The target is a DUF3168 domain-containing protein from Actinomycetes.

Target sequence: MRAHMEAVKALLAPLGRDVWFIDVPEGRPIAYPYIILWSSTGRMISETLCGTQSDLDDLLGVTCVGVSPEAVWSVSSLVRAALIDKHPQVDGRYVAELRLYDSQNVQADGDVTLPNSNRHPYFGVDLYSLRSTPA

Starting minibinder sequence: HSESSISAREHVLRIILINFMSRFKQQIKNREEAENIREFAEYILEKGKNKGYPRVYRLAKKFKKLIKKFLQ

In silico complex, binder last:
Amino acid sequence: MRAHMEAVKALLAPLGRDVWFIDVPEGRPIAYPYIILWSSTGRMISETLCGTQSDLDDLLGVTCVGVSPEAVWSVSSLVRAALIDKHPQVDGRYVAELRLYDSQNVQADGDVTLPNSNRHPYFGVDLYSLRSTPA
Amino acid sequence: HSESSISAREHVLRIILINFMSRFKQQIKNREEAENIREFAEYILEKGKNKGYPRVYRLAKKFKKLIKKFLQ
């Protein structure tokens, strides 16, 4: 899974937005809007135990986070254009093209506020089919 | 004193947990997927504890309890 997340991150690189998977490096400023990659089946940590010799059939979560609904919509549109019908490149694997599986409405995280602000962050979630087999 | 204001770093981990909780509640999960999600929730719990991210730590505890009930 980690190698697949790095391959997806590479597809998103031209967008010029921060893309985070699992954790965020210390000392680096985080700019809105940003993108989070995650595995909907929870295989983010255990992939190394399963190895690269097994089939992968998962839903890739892509969450766009912004200071407004409009910022989230704009970034998620660019993400869809960068990912739909693309093949993440993973050494030693045959990775099918990404397809949008599901999309959730943009919503506020109403329980928290941005630093020094009364504004809430907003986020939207897209799920992509992620299928991969040993080559 | 307010814990409602959140740094972007803590919010990244909080959003990941929110996403997992939402998917877990909406989908029929097999036992293997629930075990993988539990392992990830444990990882995030320890990260939140060690980094002093109280909103991550508290949410991760709630999620672990939810997963544990499913696995019973």

Nothing here is measured; every structure and outcome is a computed prediction.

## Step 1

Relative to the starting design, a binder with arginine 14 to tyrosine and glutamine 27 to methionine is predicted to bind about the same. Position 14 trades salt bridges to target Asp109 and Asp111 for a hydrogen bond to Asp111, while Met27 reaches target Ser40. Gains and losses may cancel. The starting design remains the current lead.

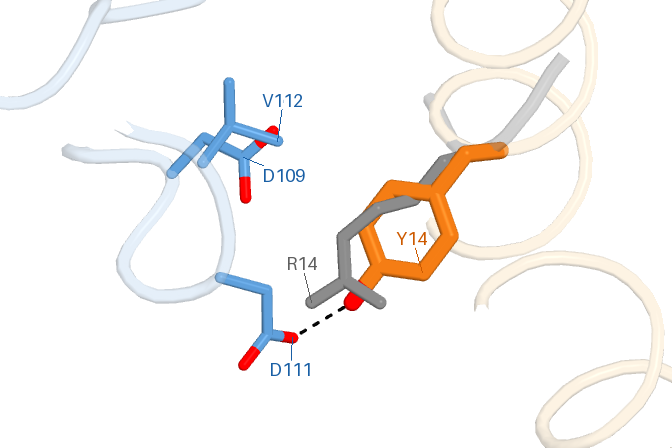
Arginine 14 to tyrosine beside target Asp109, Asp111 and Val112, with the old side chain gray, the new orange and target residues blue. Here and below, any dashes link polar atoms that lie close in one sampled model; the discussion ignores those that don't recur across predictions.

## Step 2

This step assesses alanine 8 to leucine with phenylalanine 20 to threonine, and predicted binding is stronger than the current lead's. Ala8 meets only target Ile30, whereas leucine also reaches Trp20, Val24, Arg28 and Tyr34. Covering this largely hydrophobic patch may outweigh the loss at position 20, where threonine only grazes target Trp38 and Met44. Both changes carry forward.

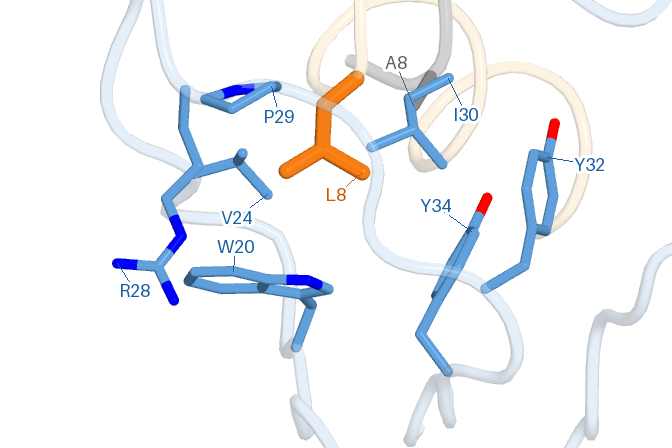
Alanine 8 to leucine among target Trp20, Val24, Ile30 and Tyr34.

## Step 3

Should the binder carry leucine 8 to alanine, valine 12 to methionine, arginine 14 to phenylalanine and arginine 23 to isoleucine, its affinity is predicted to fall. Ala8 gives up most of leucine's hydrophobic contact, Phe14 loses the salt bridges to target Asp109 and Asp111, and the binder shifts. Any of these could contribute. The current lead stays.

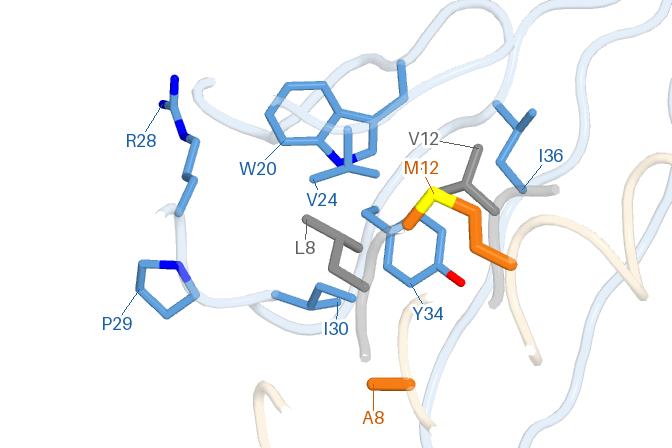
Valine 12 to methionine and leucine 8 to alanine near target Trp20, Ile30 and Tyr34.

## Step 4

What leucine 8 to isoleucine, asparagine 19 to aspartate and lysine 29 to proline do to predicted binding is reduce it sharply. The variant cannot be placed reliably, so its contacts are unknown. In the current lead, which stays, Asn19 lies against target Trp38 and hydrogen-bonds to target Thr63; a charge there may be costly to bury.

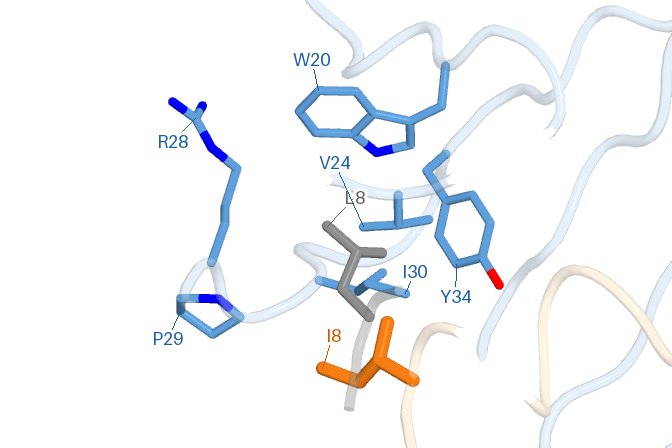
Leucine 8 to isoleucine near target Trp20, Val24 and Ile30.

## Step 5

Relative to the current lead, a variant combining leucine 8 to serine, arginine 9 to asparagine, arginine 14 to valine and phenylalanine 40 to leucine is predicted to bind worse. Small, polar Ser8 largely vacates the hydrophobic patch, and salt bridges to target Glu26, Asp109 and Asp111 disappear. The binder moves, its Val12 leaving target Trp20 and Val24. Nothing is kept.

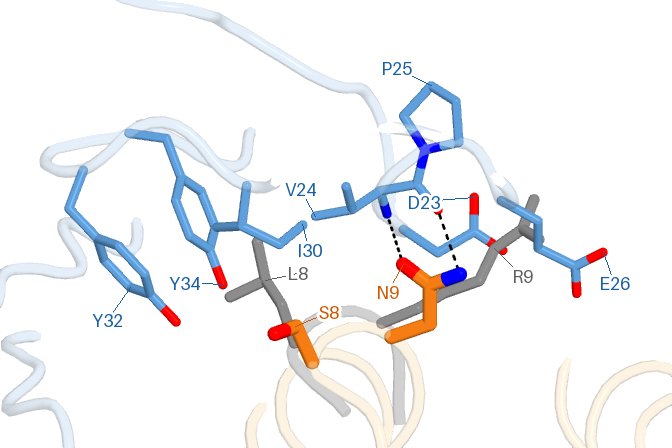
Leucine 8 to serine and arginine 9 to asparagine near target Val24, Glu26 and Ile30, with the old binder overlaid on the new pose.

## Step 6

The variant assessed here has arginine 9 to leucine, arginine 14 to glutamine, glutamate 39 to histidine and arginine 55 to tyrosine, and its modelled binding is far weaker. No dependable complex emerges. Removing the arginines that pair with target Glu26, Asp109 and Asp111 plausibly spoils the charge match. The current lead stands.

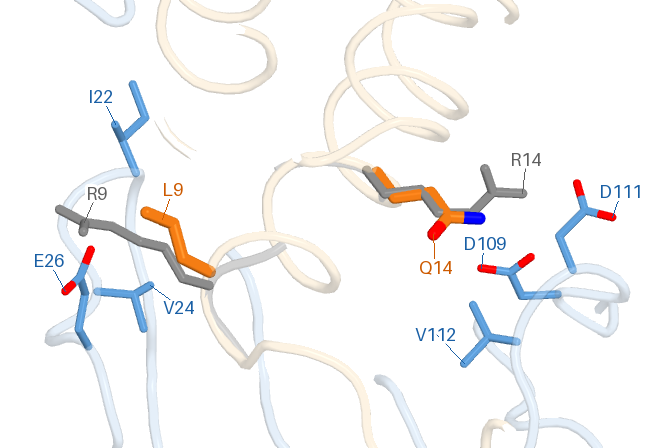
Arginine 9 to leucine and arginine 14 to glutamine, overlaid on the earlier pose near target Glu26, Asp109 and Asp111.

## Step 7

Should the binder carry arginine 14 to aspartate and threonine 20 to glutamate, its affinity is expected to fall steeply. Its placement is uncertain, but in the old arrangement Asp14 would face the like charges of target Asp109 and Asp111, and Glu20 would sit by hydrophobic target Trp38 and Met44. Both changes are dropped.

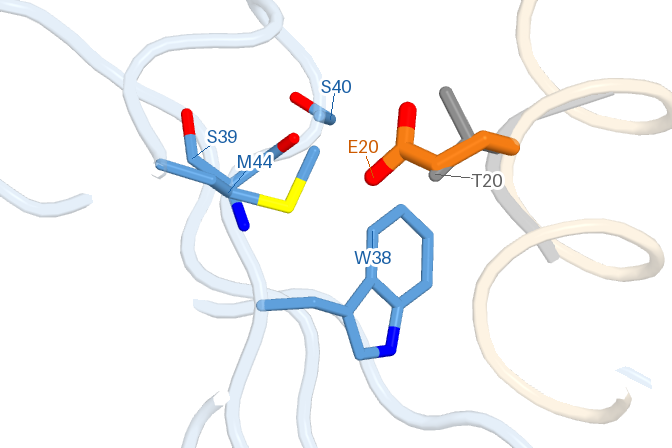
Threonine 20 to glutamate, overlaid on the earlier pose near target Trp38 and Met44.

## Step 8

What serine 4 to methionine, serine 7 to lysine and valine 12 to methionine do to computed binding is reduce it greatly. There is no trustworthy structure to explain why. The serines make little contact, whereas Val12 nestles among target Trp20, Val24, Tyr34 and Ile36, where a longer side chain may fit poorly. The current lead stays.

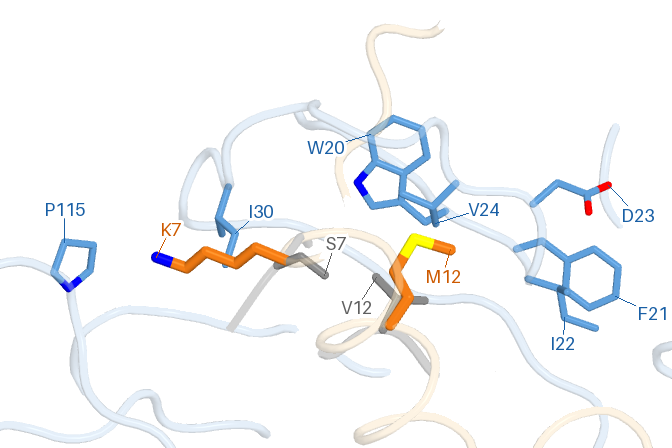
Valine 12 to methionine and serine 7 to lysine, overlaid on the earlier pose near target Trp20, Val24 and Ile30.

## Step 9

Relative to the current lead, a variant with serine 4 to methionine, serine 7 to lysine, leucine 8 to alanine and threonine 20 to isoleucine is expected to bind better. Ala8 covers less surface, but its backbone hydrogen-bonds to that of target Arg28. Ile20 restores hydrophobic contact with target Trp38 and Met44, while Met4 and Lys7 touch little. All four carry forward, casting suspicion on Met12 in the previous step.

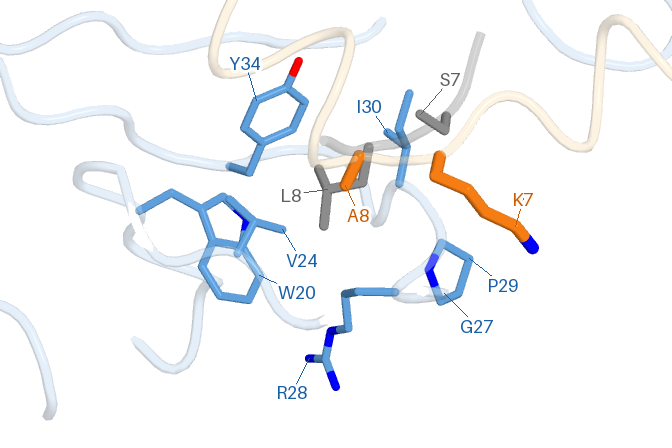
Leucine 8 to alanine and serine 7 to lysine beside target Gly27, Arg28 and Ile30.

## Step 10

This step assesses valine 12 to methionine with arginine 23 to isoleucine, and predicted binding is far weaker than the current lead's. Both positions keep their partners, and Met12 adds target Tyr34. Binder Asn36 loses its hydrogen bond to target Thr41, but the contacts hardly explain so large a drop. Neither change is kept.

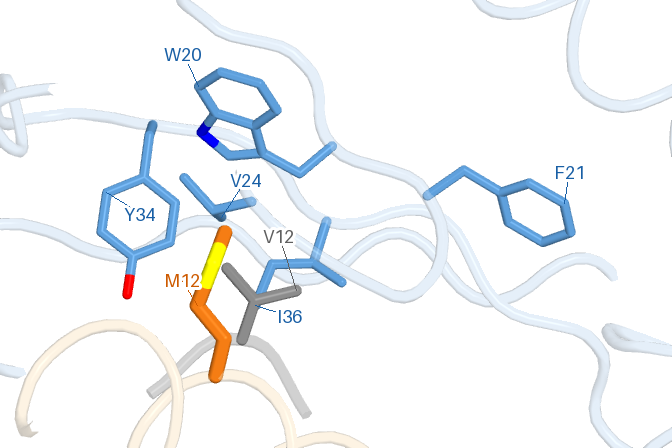
Valine 12 to methionine among target Trp20, Val24, Tyr34 and Ile36.

## Step 11

Should the binder carry arginine 9 to glutamine, histidine 11 to serine, arginine 23 to isoleucine and leucine 45 to glutamate, its affinity is predicted to rise. Gln9 exchanges a salt bridge with target Glu26 for hydrogen bonds to the target backbone at Ile22 and Val24. Ile23 rests on target Trp38, Ser11 makes only light contact, and Glu45 has no stable partner. This becomes the current lead. Isoleucine's acceptance here again implicates Met12 in step 10.

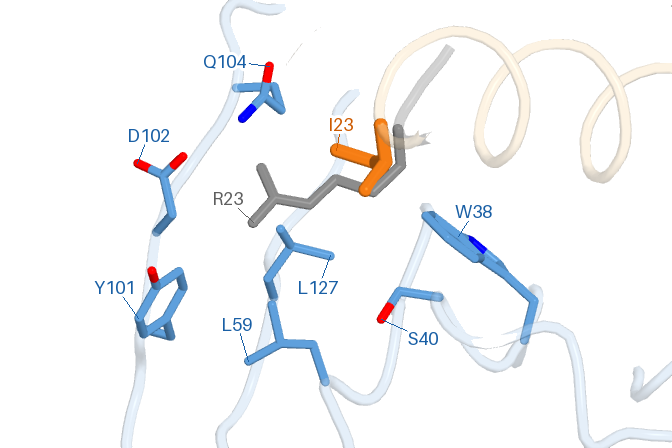
Arginine 23 to isoleucine near target Trp38, Leu59 and Leu127.

## Step 12

What methionine 4 to glutamine, glutamine 9 to phenylalanine, valine 12 to serine and isoleucine 23 to lysine do to modelled binding is reduce it severely. The bound arrangement is unresolved. Phenylalanine cannot supply Gln9's side-chain hydrogen bonds, and the other changes put polar groups where hydrophobic ones meet the target. The current lead holds.

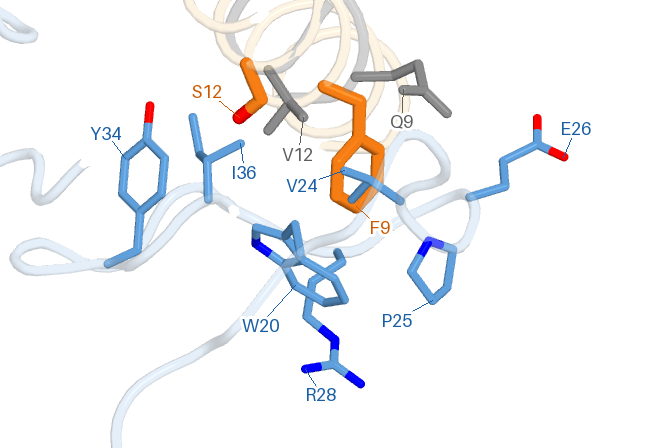
Glutamine 9 to phenylalanine and valine 12 to serine, overlaid on the earlier pose near target Trp20, Val24 and Ile36.

## Step 13

Relative to the current lead, a binder with serine 5 to glutamate, glutamine 9 to arginine and lysine 51 to arginine is predicted to bind better. It settles differently, with Glu5 against target Ile30 and Arg9 hydrogen-bonding to the target backbone at Pro25 and Arg28. Unlike the lysine, Arg51 forms salt bridges with target Asp23 and Glu26. A better grip on this acidic loop may explain the gain. All three carry forward.

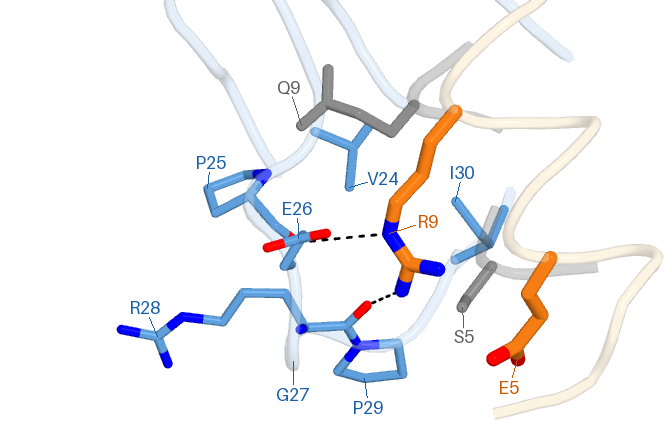
Glutamine 9 to arginine and serine 5 to glutamate near target Pro25, Arg28 and Ile30, with the old binder overlaid on the new pose.

## Step 14

The variant assessed here has asparagine 19 to glycine, glutamine 27 to glutamate and glutamate 39 to glutamine, and its computed binding is on par with the current lead's. Gly19 loses a hydrogen bond to target Gln104 and most contact with target Trp38, suggesting these are dispensable here. The other two positions are peripheral. Nothing is kept.

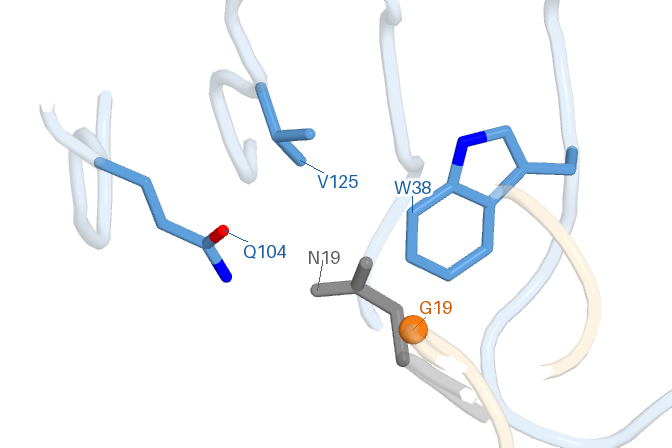
Asparagine 19 to glycine beside target Trp38, Gln104 and Val125.

## Step 15

Should the binder carry isoleucine 20 to methionine, asparagine 36 to aspartate and isoleucine 44 to valine, its affinity is expected to rise. Asn36 already lies against target Arg43, and aspartate adds a salt bridge with little difference in shape. Met20 stays on target Trp38, while Val44 loses a faint contact. The new charge pair is a plausible cause, though not isolated. This becomes the current lead.

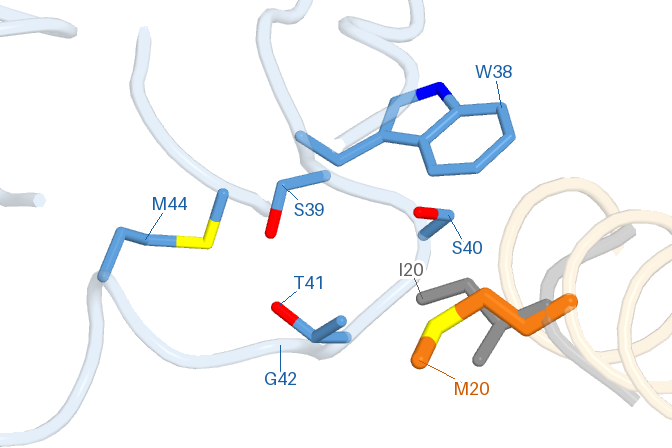
Isoleucine 20 to methionine near target Trp38, Ser40 and Met44.

## Step 16

What lysine 7 to tyrosine, alanine 8 to methionine, arginine 14 to glutamate and glutamate 33 to tyrosine do to predicted binding is reduce it. Tyr7 and Met8 gain partners, including target Pro121, but binder Met4 leaves target Val112 and Thr113, and binder Arg9 loses its hydrogen bond to target Arg28. Added bulk may displace useful contacts, and Glu14 may be unwelcome near target Asp109. The current lead stays.

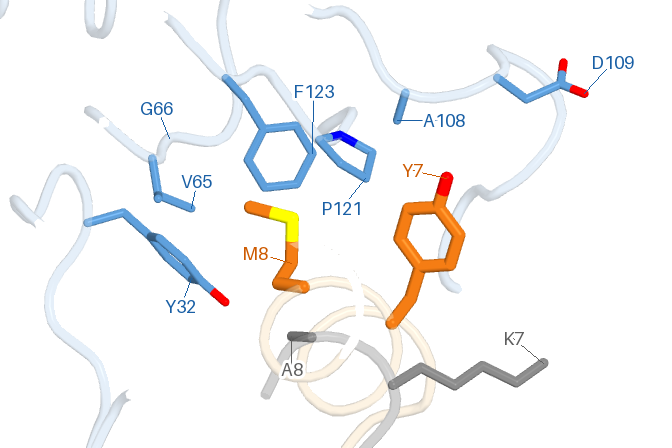
Alanine 8 to methionine and lysine 7 to tyrosine near target Tyr32, Pro121 and Phe123.

## Step 17

Relative to the current lead, a variant with leucine 13 to glutamate, aspartate 36 to tyrosine and glutamate 39 to methionine is expected to bind far worse. Glu13 abandons target Ile22 and puts negative charge beside target Asp23. Tyr36 still touches target Arg43 but cannot form the salt bridge. Both electrostatic effects likely hurt, and the changes are dropped.

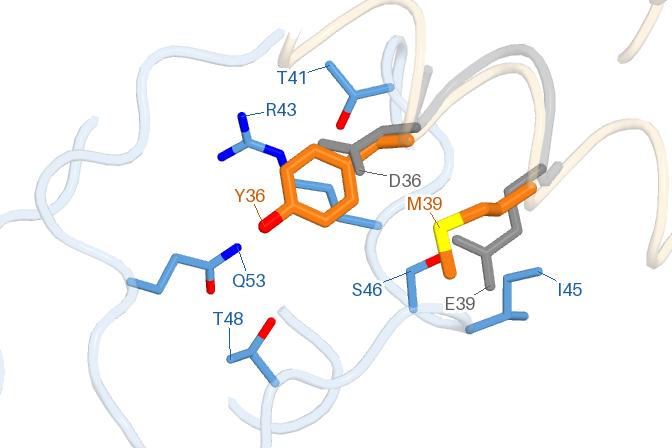
Aspartate 36 to tyrosine and glutamate 39 to methionine near target Arg43, Ile45 and Ser46.

## Step 18

This step assesses lysine 7 to histidine, alanine 8 to leucine and glutamine 27 to histidine, and modelled binding is far weaker than the current lead's. Position 8 switches from target Val112 to Ile30, binder Met4 leaves target Val112 and Thr113, and His27 lacks glutamine's hydrogen bond to target Tyr101. Leu8 accompanies a gain in step 2, so its worth may depend on its surroundings. Nothing is kept.

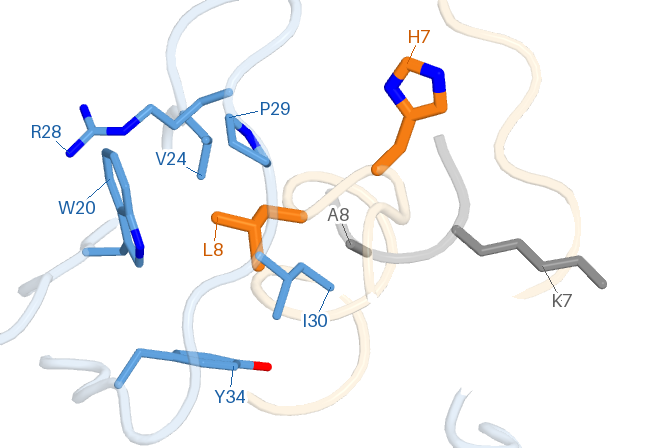
Alanine 8 to leucine and lysine 7 to histidine near target Val24, Ile30 and Tyr34, with the old binder overlaid on the new pose.

## The design and its target

The best design overall comes from step 15 and is predicted to bind far better than the start.

Final sequence: HSEMEIKARESVLRIILINMMSIFKQQIKNREEAEDIREFAEYVEEKGKNRGYPRVYRLAKKFKKLIKKFLQ

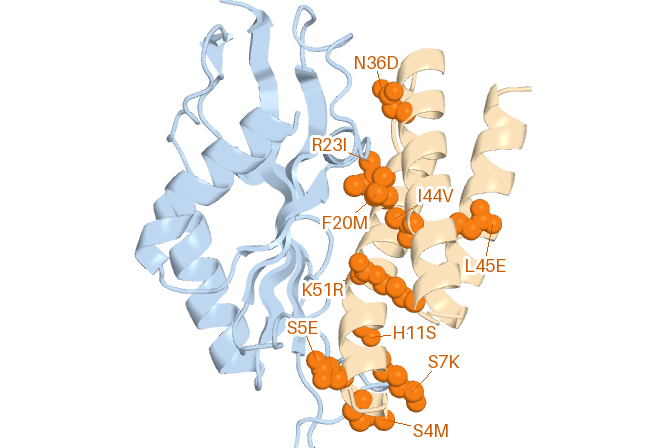
The final complex, with the target pale blue, the binder pale orange and side chains that differ from the start as orange spheres.

The predictions favor a hydrophobic face on the binder's first helix. Val12, Leu13, Ile15 and Ile16 cover a target surface that includes Ile22, Tyr34, Ile36 and Phe123, while binder Met20 and Ile23 meet target Trp38. Valine looks safest at 12, since every methionine or serine variant loses, although always alongside other changes. Alanine at 8 suits the final arrangement, in which it joins binder Met4 against target Val112.

Around this face, they favor complementary polar groups: a hydrogen-bond donor such as arginine or glutamine at 9 for the target's loop backbone, arginine at 51 for target Asp23 and Glu26, arginine at 55 for target Asp111, and aspartate at 36 for target Arg43. They disfavor designs with acidic residues at binder positions 13, 14, 19 or 20, hydrophobic residues at 9, or extra bulk at 7 and 8 in the final arrangement.